Student: The target is a phage protein.
Target sequence: MSKYSSLWEYVKKNNSQSFKLTFEEIKDIAGIEIDHSFLKYKKELNEYGYQVGKISLKEKTVIFDKIG
Starting antibody Fv: VH: EVQLVESGGGLVQPGGSLRLSCAASGFTISDAFMSWVRQAPGKGLEWVSVIQLDGSANYADSVKGRFTISRHNSKNTLYLQMNSLRAEDTAVYYCARTDEDFEVWGQGTTVTVSS VL: DIVMTQSPSFLSASVGDRVTITCRASQGIKEFVLAWYQQKPGKAPKLLIYAASKLQSGVPSRFSGSGSGTEFTLTISSLQPEDFATYYCQQEDENSKLTFGQGTKLEIK

A model of the two together, with the target as the first chain:
Amino acid sequence: MSKYSSLWEYVKKNNSQSFKLTFEEIKDIAGIEIDHSFLKYKKELNEYGYQVGKISLKEKTVIFDKIG
Amino acid sequence: EVQLVESGGGLVQPGGSLRLSCAASGFTISDAFMSWVRQAPGKGLEWVSVIQLDGSANYADSVKGRFTISRHNSKNTLYLQMNSLRAEDTAVYYCARTDEDFEVWGQGTTVTVSS
Amino acid sequence: DIVMTQSPSFLSASVGDRVTITCRASQGIKEFVLAWYQQKPGKAPKLLIYAASKLQSGVPSRFSGSGSGTEFTLTISSLQPEDFATYYCQQEDENSKLTFGQGTKLEIK
């Protein structure tokens, strides 16, 4: 369990095959900043049935895709 | 081709300051996480700093409060401002792009802190 | 902070040997934070293995990684003359703090 757990739980509850959150939305939802450790710890999301797709530093967004 | 080229190393007295530069080519520096990693003579690698997406930074405890990482987006250049330098800061300083791991490194620039 | 300790610090081996280098974390870490680097004298480090066991593009298949929890290994299945180097493990914690092992210097007989 990491500081990202509340974000993963939020993503797990989403029914969409693919959806996007902004960095600000992620901060509001989970109280976390998207930092370098996110690039590693995003792998935890696989256990929740999702994966992190495109991370856009320019648009400040993260795409979440359902596995399978 | 992705390349990183460090410059700005040199000899400096304890308590002095020095600014390192890392010129990036082949990618846009503001689209990437960038880090500095150093290596003292005959010693191992030590991570120094990473610049985050919003321009904020994380630092190793050994340099916190003395070093500042920054970038200039239109020059596509990463910087490390080093203040209050100490003998233990003597090292080769590498610039690196850190997608998930340190995949791209510069050649390094040498900083020597000696009286 | 998480301390990464490598063993052995120094290793001498012959071409064709199987070589294993161990990295031990001071507390349990996730496989996906663990990487291995090779560094030759006067050169920048090169990423070999990421996520504990995944081979970086362009790295020969004689290199492999394994491990979980507190203990991780880098294995070279058949040592080649170009493999003399210093090898480092590295981890990243959830707060973007990174630590390297102290290094293992591999000499070829």
């Amino acid at each position: 369990m990491s500081k990202y757990s509340s974000l993963w739980e939020y993503v797990k509850k989403n029914n969409s095959q693919s959806f996007k959150l902004t960095f600000e939305e992620i901060k509001d939802i989970a109280g976390i900043e998207i930092d370098h450790s996110f690039l590693k710890y995003k792998k935890e999301l696989n256990e929740y049935g999702y994966q992190v797709g495109k991370i856009s530093l320019k648009e400040k967004t993260v795409i979440f895709d359902k596995i399978g | 081709e992705v390349q990183l080229v460090e410059s700005g190393g040199g000899l400096v007295q304890p308590g002095g300051s020095l600014r390192l530069s890392c010129a990036a080519s082949g990618f846009t520096i503001s689209d990437a996480f960038m880090s500095w990693v150093r290596q003292a003579p005959g010693k191992g690698l030590e991570w120094v700093s990473v610049i985050q997406l919003d321009g904020s930074a994380n630092y190793a405890d050994s340099v916190k409060g003395r070093f500042t990482i920054s970038r200039h987006n239109s020059k596509n250049t990463l910087y490390l401002q080093m203040n209050s330098l100490r003998a233990e800061d003597t090292a080769v300083y590498y610039c690196a792009r850190t997608d998930e791991d340190f995949e791209v490194w510069g050649q390094g620039t040498t900083v020597t802190v000696s009286s | 902070d998480i301390v990464m300790t490598q063993s052995p610090s120094f290793l001498s081996a012959s071409v064709g040997d199987r070589v294993t280098i161990t990295c031990r974390a001071s507390q349990g870490i996730k496989e996906f934070v663990l990487a291995w680097y090779q560094q030759k004298p006067g050169k920048a480090p090169k990423l070999l293995i990421y996520a504990a066991s995944k081979l970086q593009s362009g790295v020969p298949s004689r290199f492999s990684g394994s491990g979980s929890g507190t203990e991780f290994t880098l294995t070279i299945s058949s040592l080649q003359p170009e493999d003399f180097a210093t090898y480092y493990c590295q981890q990243e914690d959830e707060n973007s703090k990174l630590t390297f092992g102290q290094g293992t210097k591999l000499e070829i007989k």

Tutor: Every structure and outcome here comes from a computational model, so treat each as a prediction that has not been measured.

Student: Numbering sequentially along the heavy chain (HC) and light chain (LC), what does LC Val33Asn/Asp93Glu do in the first round?

Tutor: It is predicted to diminish binding greatly. LC Val33 rests against target Tyr41, while LC Asp93 only grazes target Ser37 and Tyr41. The variant has no reliable pose, so its contacts are unknown. A polar amide may be a poor substitute for valine beside an aromatic ring, but either mutation could be responsible. The starting Fv remains the working design.

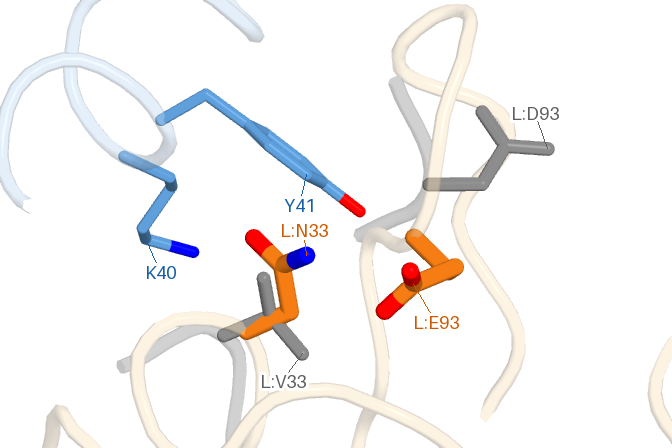
LC Val33Asn/Asp93Glu overlaid on the earlier pose near target Lys40 and Tyr41, with old side chains gray, new ones orange and target residues blue. Only one of the repeated predictions is pictured each time, with dashes for its possible hydrogen bonds; a bond that most other predictions lack is treated as absent in the text.

Student: What about LC Phe32Val/Ser96Tyr?

Tutor: Predicted binding is much weaker, and the model cannot place this variant with confidence. LC Phe32 lies against target Lys40, Tyr41, Lys43 and Glu44, a helical surface that valine probably cannot cover. LC Ser96 hydrogen-bonds to target Asp35 and the backbone of His36 and Ser37, where tyrosine may be too bulky.

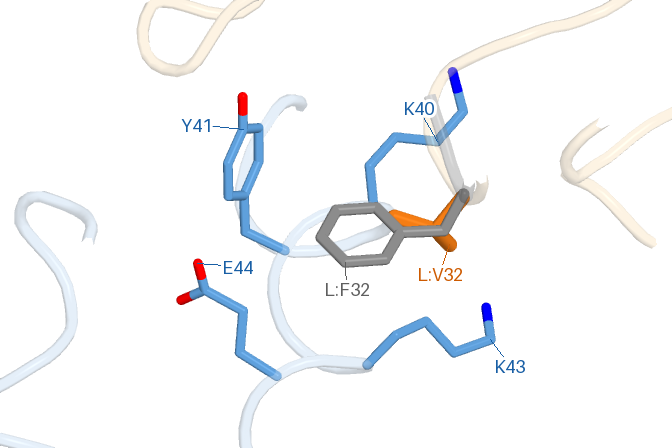
LC Phe32Val overlaid on the earlier pose, with target Lys40, Tyr41, Lys43 and Glu44.

Student: And HC Phe33Leu/Asp99Glu?

Tutor: That pair is expected to hurt badly. In the working design, HC Phe33 sits against target Asp35, His36 and Leu39, and HC Asp99 bonds to His36 through its own backbone. No dependable pose emerges for the variant. Leucine is still hydrophobic, but it may miss the fit of a flat ring.

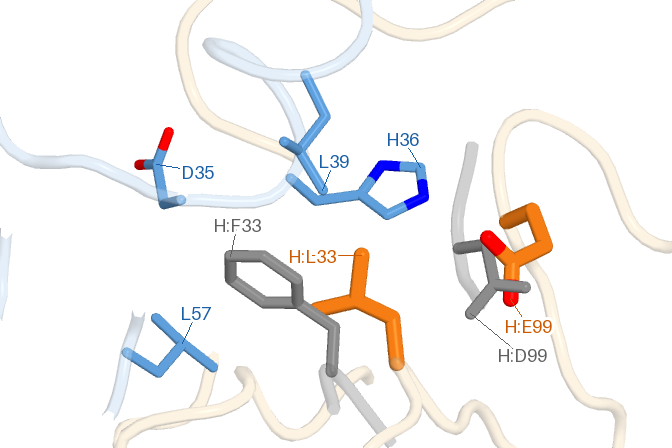
HC Phe33Leu/Asp99Glu with target Asp35, His36, Leu39 and Leu57.

Student: How does HC Asp54Glu/LC Phe32Trp fare?

Tutor: Predicted affinity is about the same, so the working design stays. HC Asp54 sits near the like charge of target Glu33, whereas the longer glutamate forms a salt bridge with target Lys60. LC Trp32 keeps contact with target Lys40, Lys43 and Glu44 but gives up Tyr41. Elsewhere, LC Ser96 loses its bond to target Asp35, and LC Glu94 stops packing against target Lys3. Gains and losses may cancel.

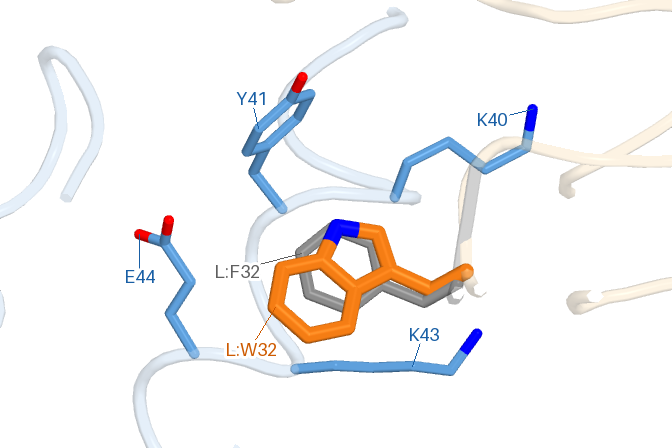
LC Phe32Trp with target Lys40, Tyr41, Lys43 and Glu44.

Student: What happens with HC Phe33Asn/LC Glu94Asp?

Tutor: This is expected to be a far weaker binder, with no trustworthy pose. Asparagine removes the HC Phe33 ring from beside target His36 and Leu39. LC Glu94 lies against target Ser2, Lys3 and Tyr41 and hydrogen-bonds with Lys3 and Ser37. Aspartate keeps its charge but shortens its reach, which may matter there.

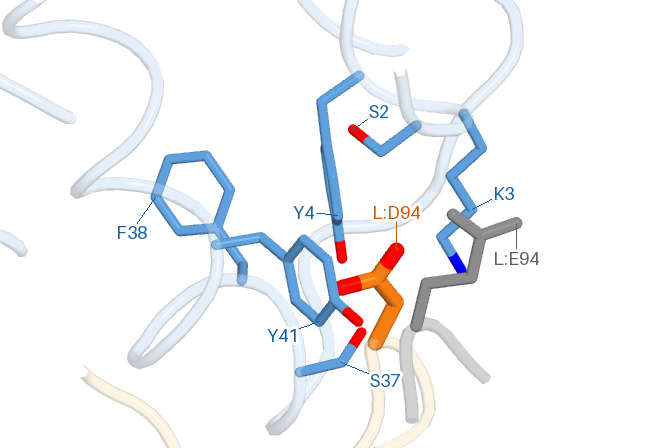
LC Glu94Asp overlaid on the earlier pose, with target Ser2, Lys3, Tyr4, Ser37 and Tyr41.

Student: And HC Phe33Tyr/LC Glu94Arg?

Tutor: Predicted affinity decreases sharply. HC Tyr33 holds on to target His36 and Leu39 but loses Asp35, and HC Thr98 no longer packs against His36. LC Arg94 gives up the packing on target Lys3 and one bond to its backbone, while gaining a hydrogen bond to Ser2 and a salt bridge with Glu44. LC Lys30 also pairs with target Glu47. The new charge pairs apparently cannot make up for the disturbed fit.

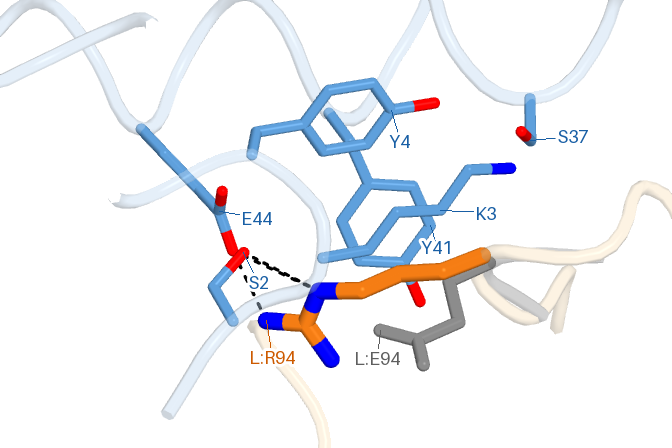
LC Glu94Arg with target Ser2, Lys3, Ser37, Tyr41 and Glu44.

Student: What does HC Leu53Trp/Asp99Ser do?

Tutor: It leaves predicted binding essentially unchanged and is not carried forward. HC Leu53 touches target Leu57. Tryptophan keeps that contact, adds target Phe23 and Lys60, and hydrogen-bonds to the backbone of Ile34. HC Ser99, however, loses the backbone bond to target His36 and only brushes His36 and Leu39. There seems to be room for a large ring at HC 53, though any benefit may be offset.

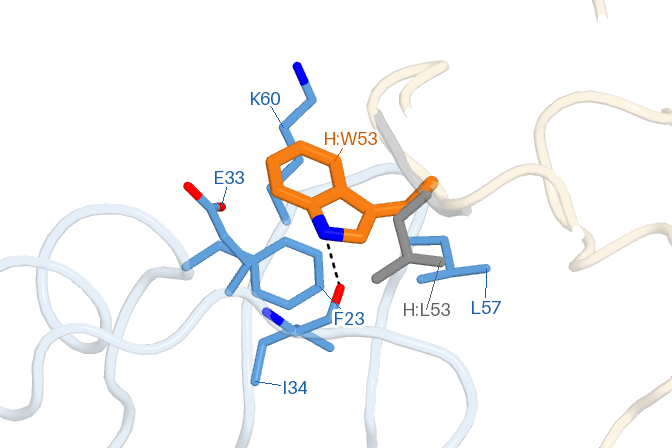
HC Leu53Trp with target Phe23, Glu33, Ile34, Leu57 and Lys60.

Student: How about LC Glu94Asp/Ser96Gly?

Tutor: These are expected to hurt considerably. LC Asp94 retains the hydrogen bonds of glutamate but no longer packs against target Lys3. Glycine has no hydroxyl, and the bonds from LC 96 to target Asp35, His36 and Ser37 all disappear. LC Glu92 also loses its salt bridge with target Lys40. The lost bonds at LC 96 are a plausible cause, although that mutation is not isolated.

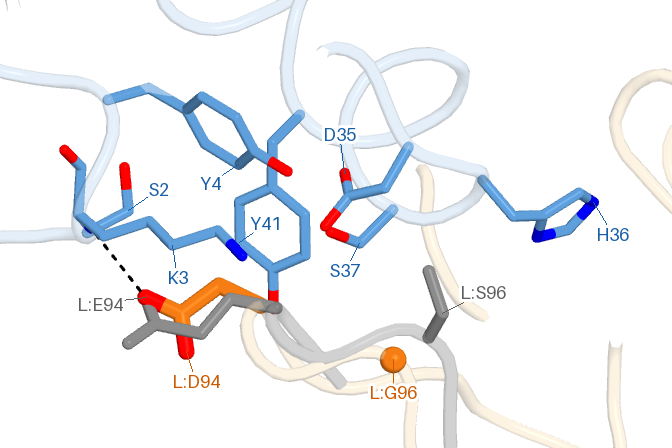
LC Glu94Asp/Ser96Gly with target Ser2, Lys3, Asp35, His36, Ser37 and Tyr41.

Student: What is the outcome for LC Val33Phe/Glu94Asn?

Tutor: Predicted binding is far weaker, and the pose is too uncertain to read. Both original residues touch target Tyr41. Phenylalanine might crowd that ring, while asparagine is shorter than glutamate and lacks its negative charge near target Lys3.

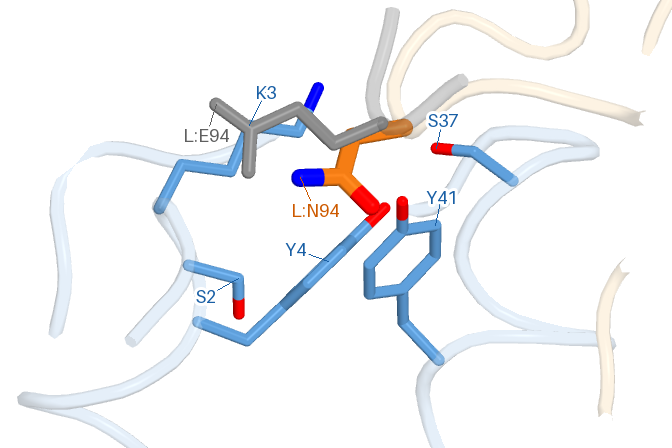
LC Glu94Asn overlaid on the earlier pose, with target Ser2, Lys3, Tyr4, Ser37 and Tyr41.

Student: And HC Leu53Arg/LC Ser96Leu?

Tutor: The combination is predicted to diminish binding severely, again without a credible pose. Arginine brings a charge to the hydrophobic contact with target Leu57. Leucine at LC 96 cannot reproduce the serine hydroxyl's bonding around target Asp35, His36 and Ser37. Either mismatch could contribute.

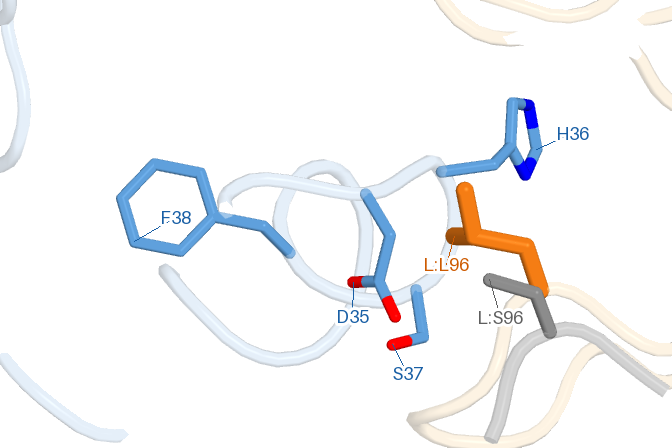
LC Ser96Leu overlaid on the earlier pose, with target Asp35, His36, Ser37 and Phe38.

Student: What follows from HC Asp31Ser/Gln52Leu?

Tutor: Predicted affinity decreases a great deal. HC 31 only skims target Leu57 with either side chain. HC Gln52 rests on target Asp35 and hydrogen-bonds to the backbone of His36, whereas leucine touches both but cannot make the bond. Leaving that backbone group without its partner is the likelier explanation.

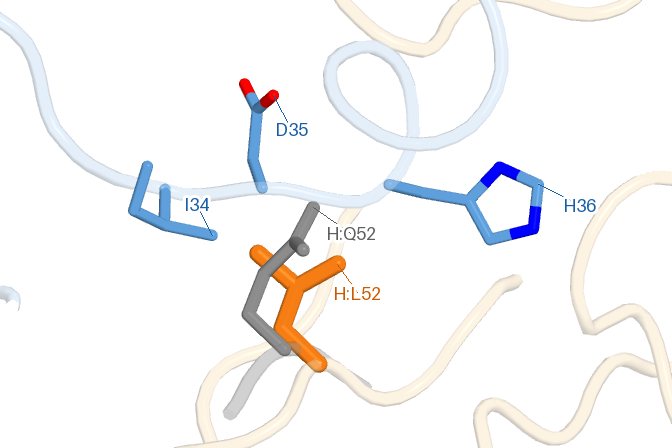
HC Gln52Leu with target Ile34, Asp35 and His36.

Student: How does LC Lys54Asn/Ser96Asn turn out?

Tutor: It is expected to be a much stronger binder, and it becomes the working design. LC 54 has no lasting target contact before or after. LC Asn96 preserves serine's hydrogen bonds, adds another to target Ser37 and packs against Asp35. Elsewhere, HC Asp31 meets target Lys58, HC Phe33 reaches target Leu57, and LC Glu94 trades packing on target Lys3 for a backbone bond to Tyr41.

Student: Why might asparagine suit LC 96?

Tutor: Its compact amide can both donate and accept hydrogen bonds. Glycine and leucine have no polar side chain, and tyrosine is probably too large. Still, an indirect contribution from LC Lys54Asn cannot be excluded.

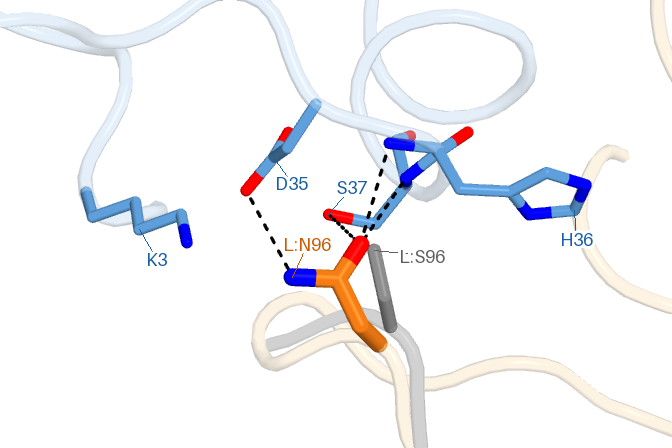
LC Ser96Asn with target Lys3, Asp35, His36 and Ser37.

Student: What does HC Asp54Ser/Asp99Glu do from there?

Tutor: Predicted binding is weaker, so neither is kept. Serine removes the like charge beside target Glu33 and hardly touches it. HC Asp99 now rests on target Leu57, while glutamate loses that contact and only grazes His36 and Leu39. The lost packing may count against this variant, but the contacts do not show which mutation is responsible.

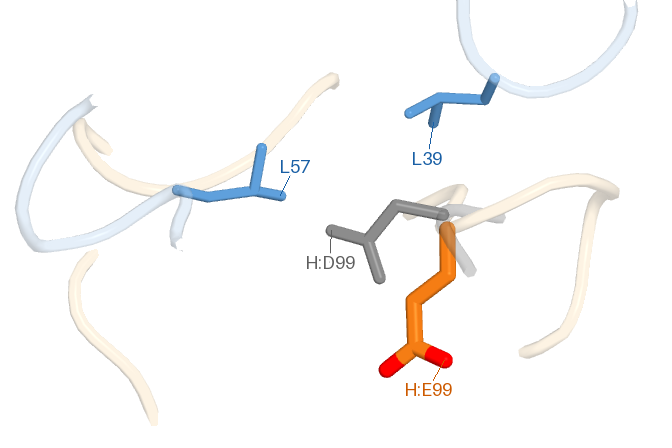
HC Asp99Glu with target Leu39 and Leu57.

Student: And HC Asp101Gly/LC Asn54Ser?

Tutor: That is expected to hurt, and the working design stands. Neither position has a steady target contact in either design. HC Phe33 loses target Leu57, while HC Val50 gains target His36 and HC Thr98 gains target Leu39. These shifts offer no clear explanation, though glycine may loosen the HC CDR3 loop.

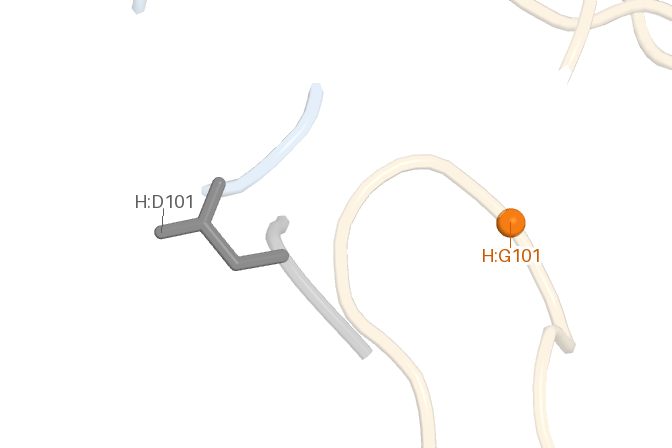
HC Asp101Gly, with the earlier binder overlaid on the new pose and no target residue near enough to draw.

Student: What about HC Asp99Glu/LC Glu92Gln?

Tutor: This pair is predicted to boost binding, and both mutations join the working design. HC Glu99 packs against target Leu39 in place of Leu57. LC Gln92 keeps the hydrogen bond to target His36 and the packing on His36 and Ser37. It loses the bond to the Ser37 backbone, and its salt bridge with target Lys40 becomes a packing contact. HC Val50 gains target His36, while HC Glu100 loses a salt bridge with target Lys42.

A neutral amide may sit more comfortably in this part of the interface than a charge. HC Asp99Glu also appears in two variants with weaker predicted binding, so its effect may depend on its partner, and neither mutation can take the credit alone.

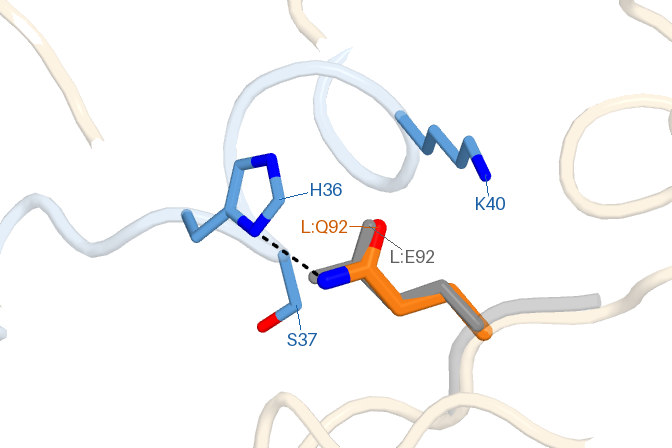
LC Glu92Gln with target His36, Ser37 and Lys40.

Student: Which design is best overall?

Tutor: This last one, carrying HC Asp99Glu and LC Lys54Asn/Glu92Gln/Ser96Asn. Its modelled interface is confident, and it is expected to be a far stronger binder than the starting Fv.
Final sequence: VH: EVQLVESGGGLVQPGGSLRLSCAASGFTISDAFMSWVRQAPGKGLEWVSVIQLDGSANYADSVKGRFTISRHNSKNTLYLQMNSLRAEDTAVYYCARTEEDFEVWGQGTTVTVSS VL: DIVMTQSPSFLSASVGDRVTITCRASQGIKEFVLAWYQQKPGKAPKLLIYAASNLQSGVPSRFSGSGSGTEFTLTISSLQPEDFATYYCQQQDENNKLTFGQGTKLEIK

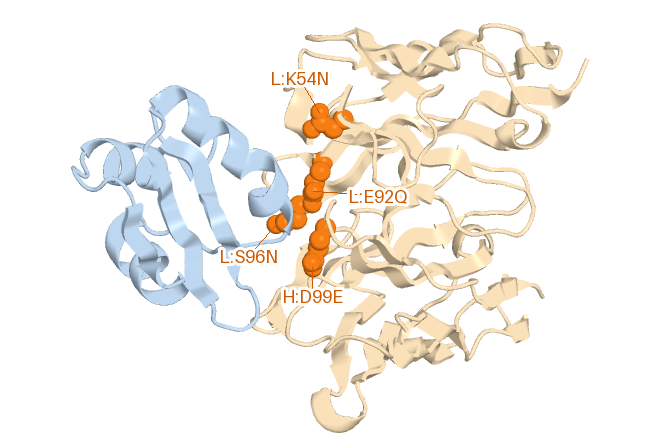
The final complex, with the target pale blue, the binder pale orange and side chains that differ from the start as orange spheres.

Student: So what does this target want from a binder?

Tutor: The predictions favor polar partners around target Asp35, His36 and Ser37, including their backbone: asparagine at LC 96, glutamine at HC 52 and LC 92, and threonine at HC 98. They favor phenylalanine at HC 33 against target His36, Leu39 and Leu57, and a sizeable hydrophobic residue at HC 53 near target Phe23 and Leu57.

Along the target's Lys40 to Glu44 stretch, they favor an aromatic ring at LC 32 and valine at LC 33. Glutamate at LC 94 spans target Ser2 to Tyr41, and glutamate at HC 99 is compatible with packing on target Leu39.

Since the mutations all come in pairs, the warnings are inferences. The predictions argue against replacing HC Phe33, LC Val33 or LC Glu94, shrinking LC 32, putting arginine at HC 53, removing the amide at HC 52, or using glycine, leucine or tyrosine at LC 96. Close packing and satisfied hydrogen bonds appear to matter more here than extra salt bridges.